# Fitting a minibinder to a DUF1573 protein

The binder covers a surface of short strands and neighbouring loops on a DUF1573 domain-containing protein from Flavobacteriia, where acidic and hydrophobic side chains lie close together. All structures and binding outcomes here are computed predictions, with no measured affinities behind them.

Target sequence: MKNVLFVFLSILFFSCSEDKNVEIGQKTSIQINPIFDGGKVLLGEEIHATFKVKNDGKYPLIISEVKGSCSCTIADYPDEPISPGKTETIYATVKTENASVGMLSKEVRVVANTDPSITVLKINAEVIRK

Starting binder, 75 residues: QSYYREMRKLMKEGAKEGDVERYLKKMERYRERLGRKFLSFLTLFLTDAEENGLSEEKIEEIERYIREVAAELAA

The binder's first helix faces the target loop containing Asp79, Glu80 and Pro81. Its third helix crosses target Ile62 and Asn113, and its fourth rests against target Ile24. Each step applies mutations to the parent sequence, the best design so far, and is judged against it.

## The first and third helices

What follows from Arg8Lys, Thr43Asp and Thr47Ile together? Binder Arg8 hydrogen-bonds to the backbone of target Asp79. Binder Thr43 lies against the target's Gly25 to Lys27 and Asn113, while binder Thr47 only grazes the surface.

Predicted binding is much stronger, and this becomes the parent sequence. Lys8 hydrogen-bonds to the target backbone at Ile63, Pro78 and Asp79, and Asp43 does so at Gly25, while Ile47 makes little contact. Lysine's compact charged tip plausibly suits a cluster of carbonyl oxygens, though the gain cannot be assigned to any one mutation.

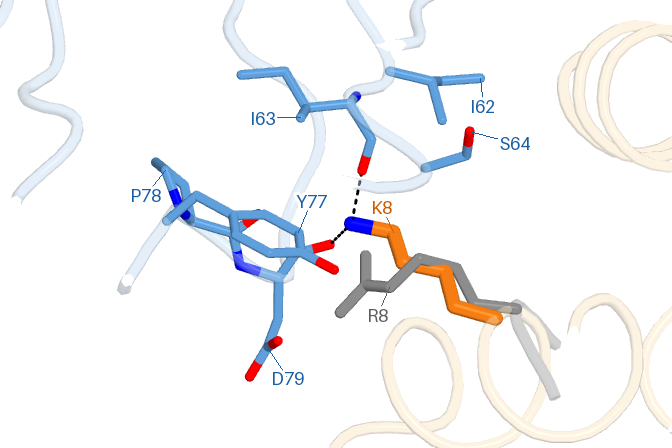
Arg8Lys near target Ile63, Pro78 and Asp79, with the old side chain gray, the new one orange and target residues blue. The close-ups each come from a single predicted structure, whose polar contacts are dashed; a bond that most other predictions lack is treated as absent in the text.

How do Lys12Arg, Ser40Gln and Leu44Thr fare? Binder Lys12 brushes target Glu65, Ser40 bonds to the backbone of target Gln26, and Leu44 nestles among target Ile62, Ser64, Ala112 and Asn113.

The variant is predicted to bind far more weakly. The binder shifts, Gln40 lacks the backbone bond, and Thr44 reaches only target Ile62 and Asn113. A shorter, more polar residue may cover that patch poorly.

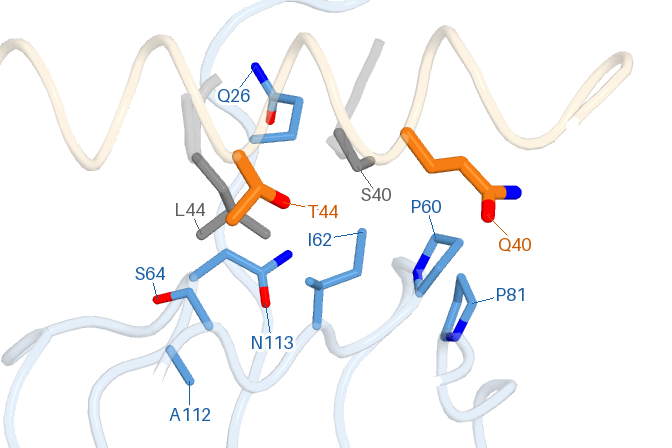
Leu44Thr and Ser40Gln with target Gln26, Pro60, Ile62 and Asn113.

What about Lys8Ala, Phe41Thr and Ile47Leu? Binder Lys8 holds the target backbone, Phe41 leans on target Ile62, and Ile47 skims target Val111 and Ser117.

The predicted loss is large, and no reliable bound arrangement emerges. Alanine cannot make lysine's side-chain hydrogen bonds and threonine offers less nonpolar surface than phenylalanine, so either could contribute.

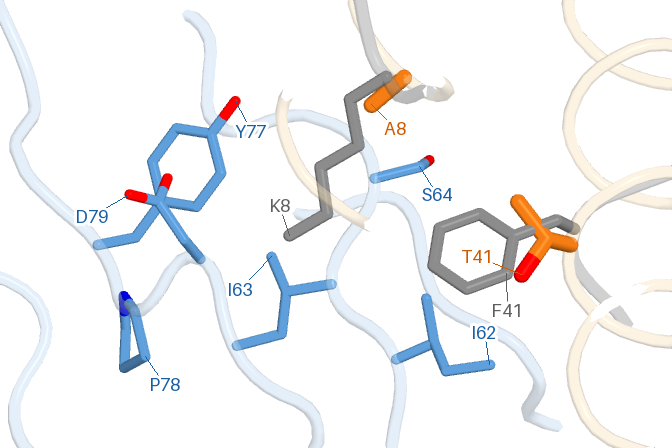
Lys8Ala and Phe41Thr overlaid on the parent's pose, near target Ile62, Ile63 and Asp79.

What do Ser40Thr, Asp43Pro and Leu46Glu do? Binder Ser40 and Asp43 bond to the target backbone at Gln26 and Gly25, respectively, and Leu46 just reaches target Val22.

The modelled interaction gets much weaker, leaving the binder's placement uncertain. Proline removes the carboxylate and tends to disrupt helices, making it a likely but unproven cause.

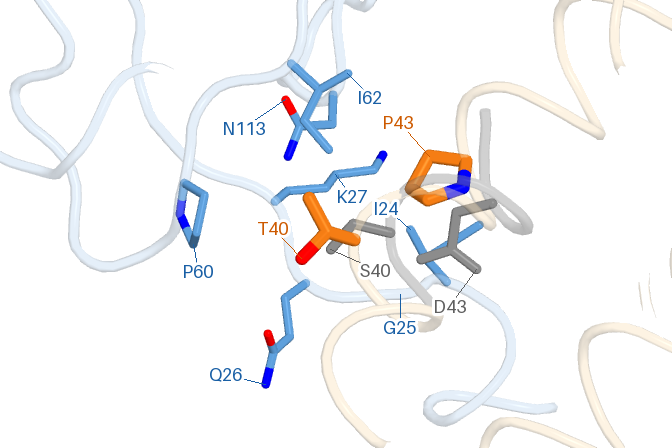
Asp43Pro and Ser40Thr beside target Ile24, Gly25 and Gln26.

Does Ser2Glu matter, given that binder Ser2 has no lasting contact with the target?

It makes a far poorer predicted binder, without a dependable position on the target. The contacts do not explain this, although added negative charge near the target's acidic loop might be unfavorable.

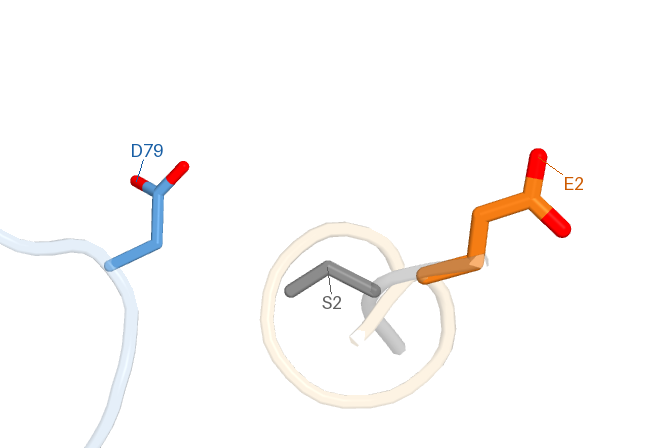
Ser2Glu with target Asp79.

## Along the third helix

What happens with Asp43Ala alone? The binder's aspartate sits against target Glu23 and hydrogen-bonds to the backbone of target Gly25.

Predicted binding is much weaker. Ala43 touches target Gly25 and Gln26 without bonding to them, and binder Ser40 loses its backbone bond too. This suggests that the loop needs a polar partner, such as a carboxylate accepting hydrogen bonds from backbone NH groups.

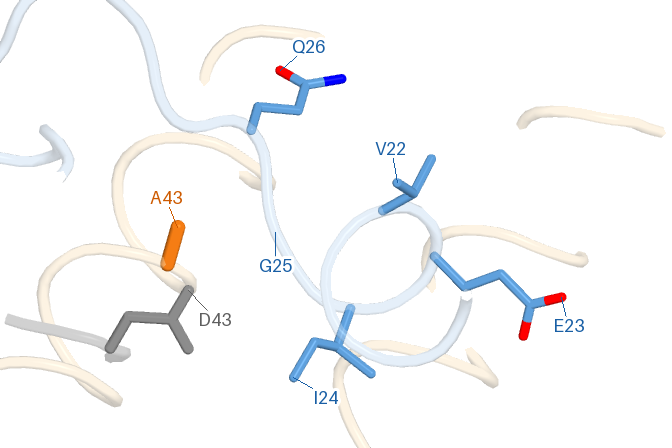
Asp43Ala against the target loop from Val22 to Gln26.

How does the interface respond to Arg36Ser, Asp43Phe and Leu44Trp? Binder Arg36 lightly meets target Gln26, Asp43 holds the same loop, and Leu44 covers the patch around target Ile62.

There is a large predicted loss, and the complex cannot be modelled with confidence. The bulky rings may crowd the interface, although losing the aspartate could be enough in itself.

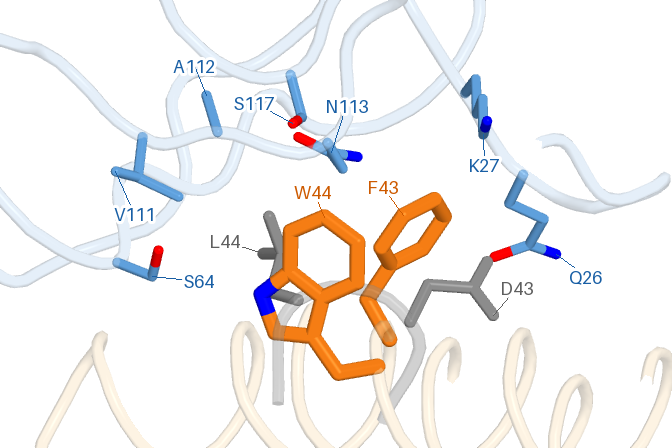
Leu44Trp and Asp43Phe with target Gln26, Ser64, Ala112 and Asn113.

What comes of Asp48Met, where the binder's aspartate lies close to the similarly charged target Glu65?

The design is predicted to bind more tightly, and Met48 joins the parent sequence. Methionine rests against target Glu65. The likely benefit is that a flexible, neutral side chain removes repulsion while supplying some packing.

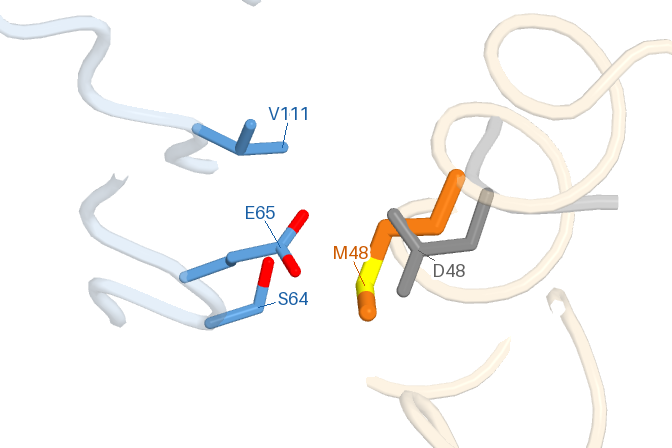
Asp48Met beside target Ser64, Glu65 and Val111.

And Leu44Phe? In the new parent, binder Leu44 contacts target Ile62, Ser64, Val111, Ala112 and Asn113.

The modelled interaction gets weaker, so leucine stays. Phe44 keeps most of those neighbours but misses target Val111, the binder moves, and its Ser40 loses the backbone bond. Hydrophobicity alone seems insufficient: a flat ring probably fits less well than leucine's branched end.

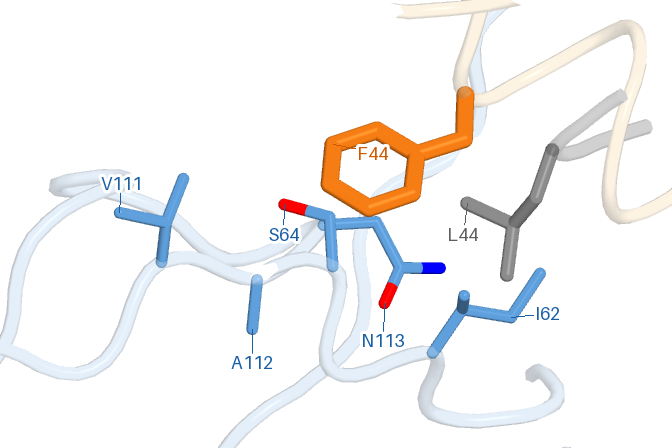
Leu44Phe among target Ile62, Ser64, Val111, Ala112 and Asn113.

## The flanks of the site

What is the effect of Arg5Tyr, Ile47Tyr and Ile66Tyr? Binder Arg5 forms a salt bridge with target Asp79, Ile47 meets target Ser117, and the binder's Ile66 lies on target Val22 and Ile24.

This is a much poorer predicted binder. Tyr66 hydrogen-bonds to target Gly25 and Gln26, and Tyr47 reaches target Val111, but Tyr5 cannot keep the salt bridge. Binder Ser40 and Asp43 also lose bonds to target Gln26 and Ile24, respectively. The new contacts apparently fail to repay those lost.

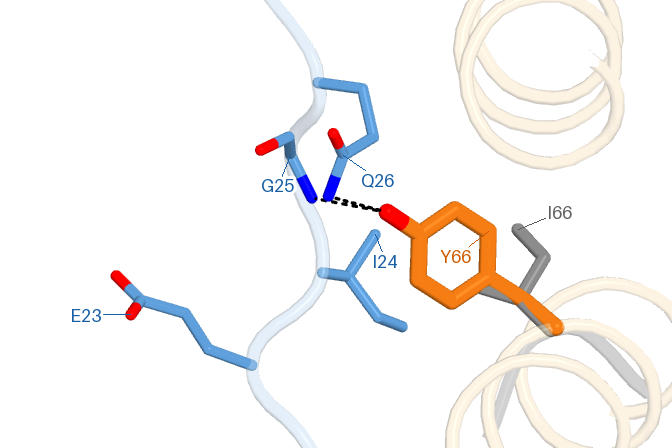
Ile66Tyr near target Ile24, Gly25 and Gln26, with the old binder overlaid on the new pose.

Where do Met11Glu, Leu46Glu and Ile47Thr lead? Binder Met11 and Leu46 make glancing contact with target Ser64 and Val22, respectively, while Ile47 rests on target Ser117.

Predicted binding is far weaker, with no trustworthy docking arrangement. Extra carboxylates may be unwelcome on a surface already bearing several, and replacing three hydrophobic residues might also unsettle the binder's fold.

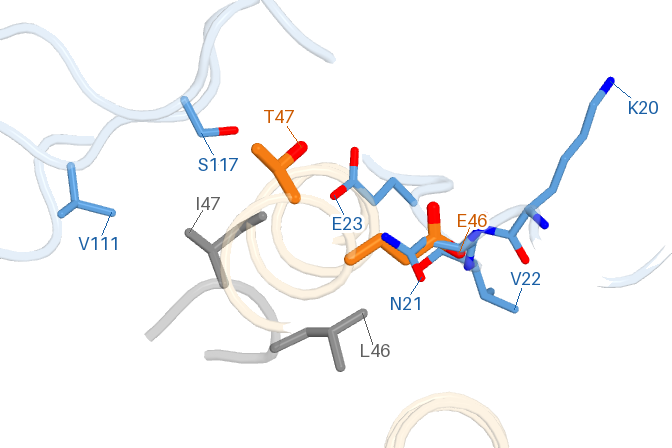
Ile47Thr and Leu46Glu overlaid on the parent's pose, near target Val22, Glu23 and Ser117.

Does Gln1Asn make a difference, when the binder's first residue only brushes target Glu80?

Predicted binding is essentially unchanged, and the parent sequence is kept. Asn1 has no persistent target contact, consistent with a chain end that contributes little.

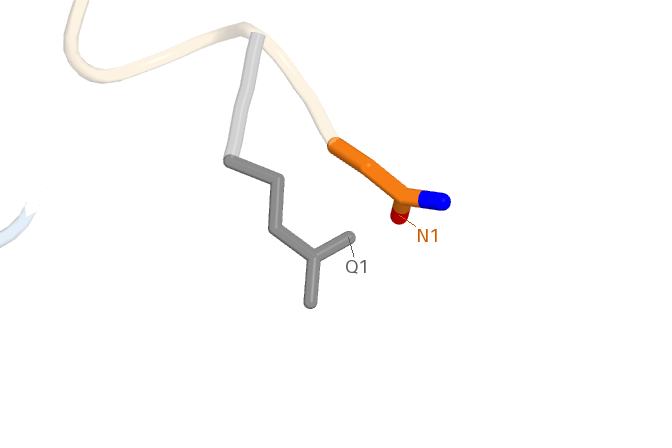
Gln1Asn with the old binder overlaid on the new pose and no target residue near enough to draw.

## The target loops and the patch between them

How do Arg5Lys, Lys12His and Met48Val play out? Binder Arg5 pairs with target Asp79, while Met48 lies against target Glu65 and the binder's Lys12 grazes it.

Together they bring a large predicted loss. Lys5 still touches target Asp79 but forms no salt bridge, and Val48 no longer rests on target Glu65, although His12 hydrogen-bonds to target Ser64. Shorter reach at binder positions 5 and 48 is one possible explanation.

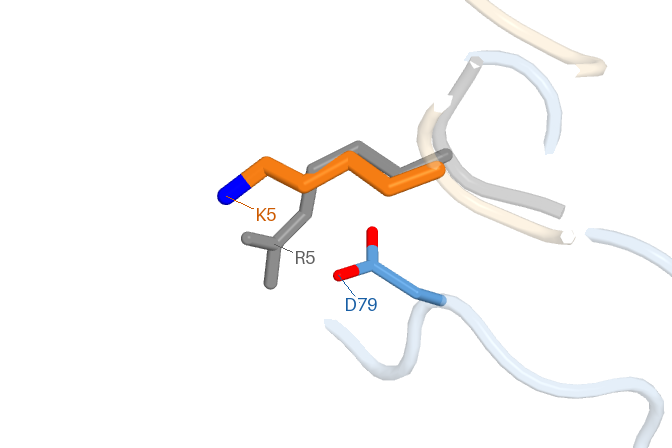
Arg5Lys opposite target Asp79.

What does Asp43Asn change? In this parent, binder Asp43 touches target Glu23 and bonds to the target backbone at Ile24 and Gly25.

The variant is predicted to bind much more weakly. Asn43 bonds to the backbone of target Glu23 instead, and binder Ser40, Leu44 and Met48 all give up contacts. Since asparagine is nearly the same size, this and the alanine result suggest that the charged carboxylate is what matters.

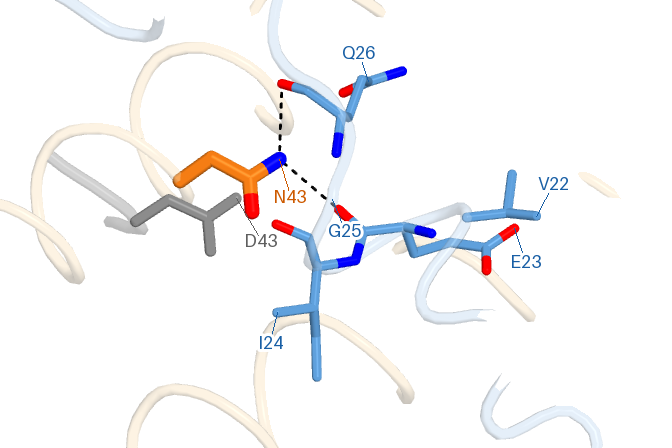
Asp43Asn beside target Glu23, Ile24, Gly25 and Gln26.

What results from Tyr4Phe, Arg5Lys and Leu44Arg? Binder Tyr4 lies over target Glu80 and Pro81, Arg5 pairs with target Asp79, and Leu44 occupies the patch around target Ile62.

The modelled interaction gets far weaker, and no convincing complex forms. Burying arginine's charge in the leucine site is probably costly, though the other mutations may share responsibility.

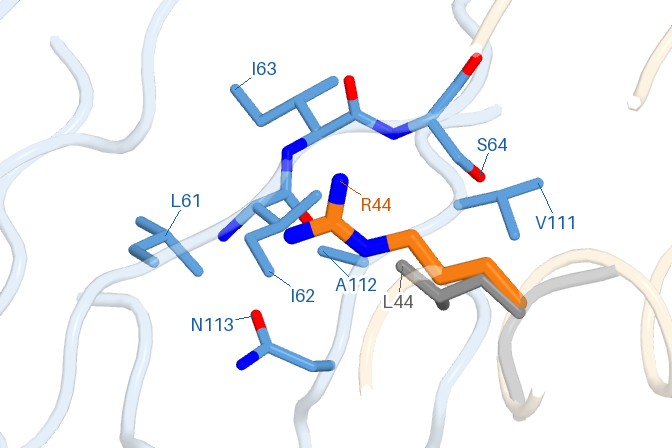
Leu44Arg overlaid on the parent's pose, among target Ile62, Val111 and Ala112.

How about Arg5Asn, Ser40Leu and Phe41Leu? The original binder residues supply, respectively, the salt bridge to target Asp79, the bond to target Gln26 and packing against target Ile62.

The result is a far poorer predicted binder whose position is unresolved. Leucine has no hydroxyl to replace serine's and asparagine lacks arginine's charge, but this step cannot separate their effects.

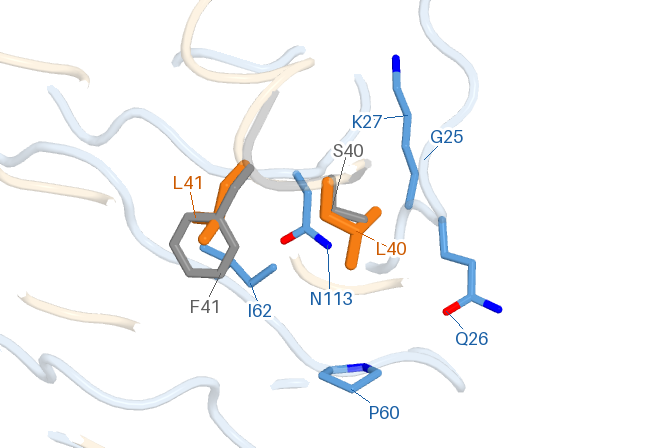
Ser40Leu and Phe41Leu overlaid on the parent's pose, near target Gln26, Pro60 and Ile62.

What does Tyr4Asp do where the binder's ring covers target Glu80 and Pro81?

Predicted binding becomes much weaker. Asp4 still touches target Pro81 but puts negative charge beside target Glu80, and the binder shifts. Repulsion and loss of the broad ring probably both count.

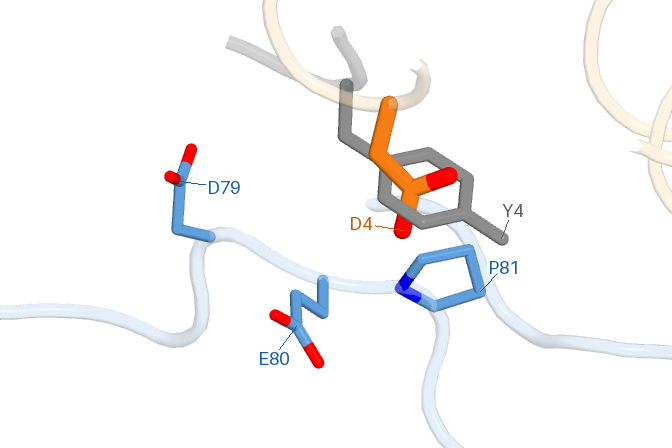
Tyr4Asp with target Asp79, Glu80 and Pro81.

What does Arg5Asn do by itself, replacing the binder's salt-bridge partner for target Asp79?

It causes a large predicted loss. Asn5 touches and hydrogen-bonds to target Asp79, yet a neutral bond appears to be a poor substitute for the charge pair.

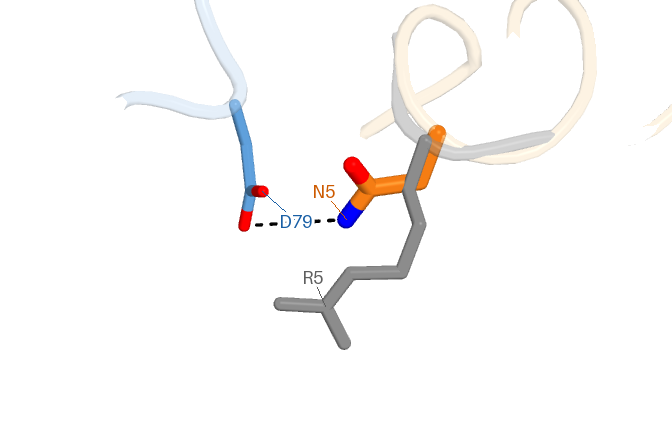
Arg5Asn opposite target Asp79.

## The whole interface

The best design carries Arg8Lys, Thr43Asp, Thr47Ile and Asp48Met. It is predicted to bind far more tightly than the starting design, and its interface is modelled with confidence.

Final sequence: QSYYREMKKLMKEGAKEGDVERYLKKMERYRERLGRKFLSFLDLFLIMAEENGLSEEKIEEIERYIREVAAELAA

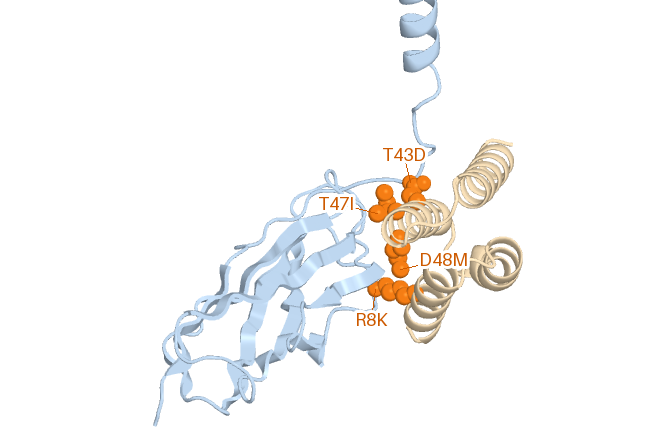
The final complex, with the target pale blue, the binder pale orange and side chains that differ from the start as orange spheres.

On the binder's first helix, the predictions favor Tyr4 covering target Glu80 and Pro81, and Arg5 reaching target Asp79 with a positive charge. Binder Lys8 adds hydrogen bonds to the target backbone, though its contribution is never isolated.

On the third helix, they favor a carboxylate at 43 for the backbone of target Ile24 and Gly25, leucine at 44 for the patch around target Ile62, and neutral methionine at 48 beside target Glu65. The binder's small, polar Ser40 and hydrophobic Phe41, Ile47 and fourth-helix Ile66 add supporting contacts, but the evidence for them comes only from combined mutations.

The predictions disfavor acidic residues at binder positions 2, 4 and 48, neutral replacements for Arg5 or Asp43, and an aromatic ring in place of Leu44. Across this surface, they favor preserving the salt bridge, backbone bonds and snug packing over gaining new contacts at their expense.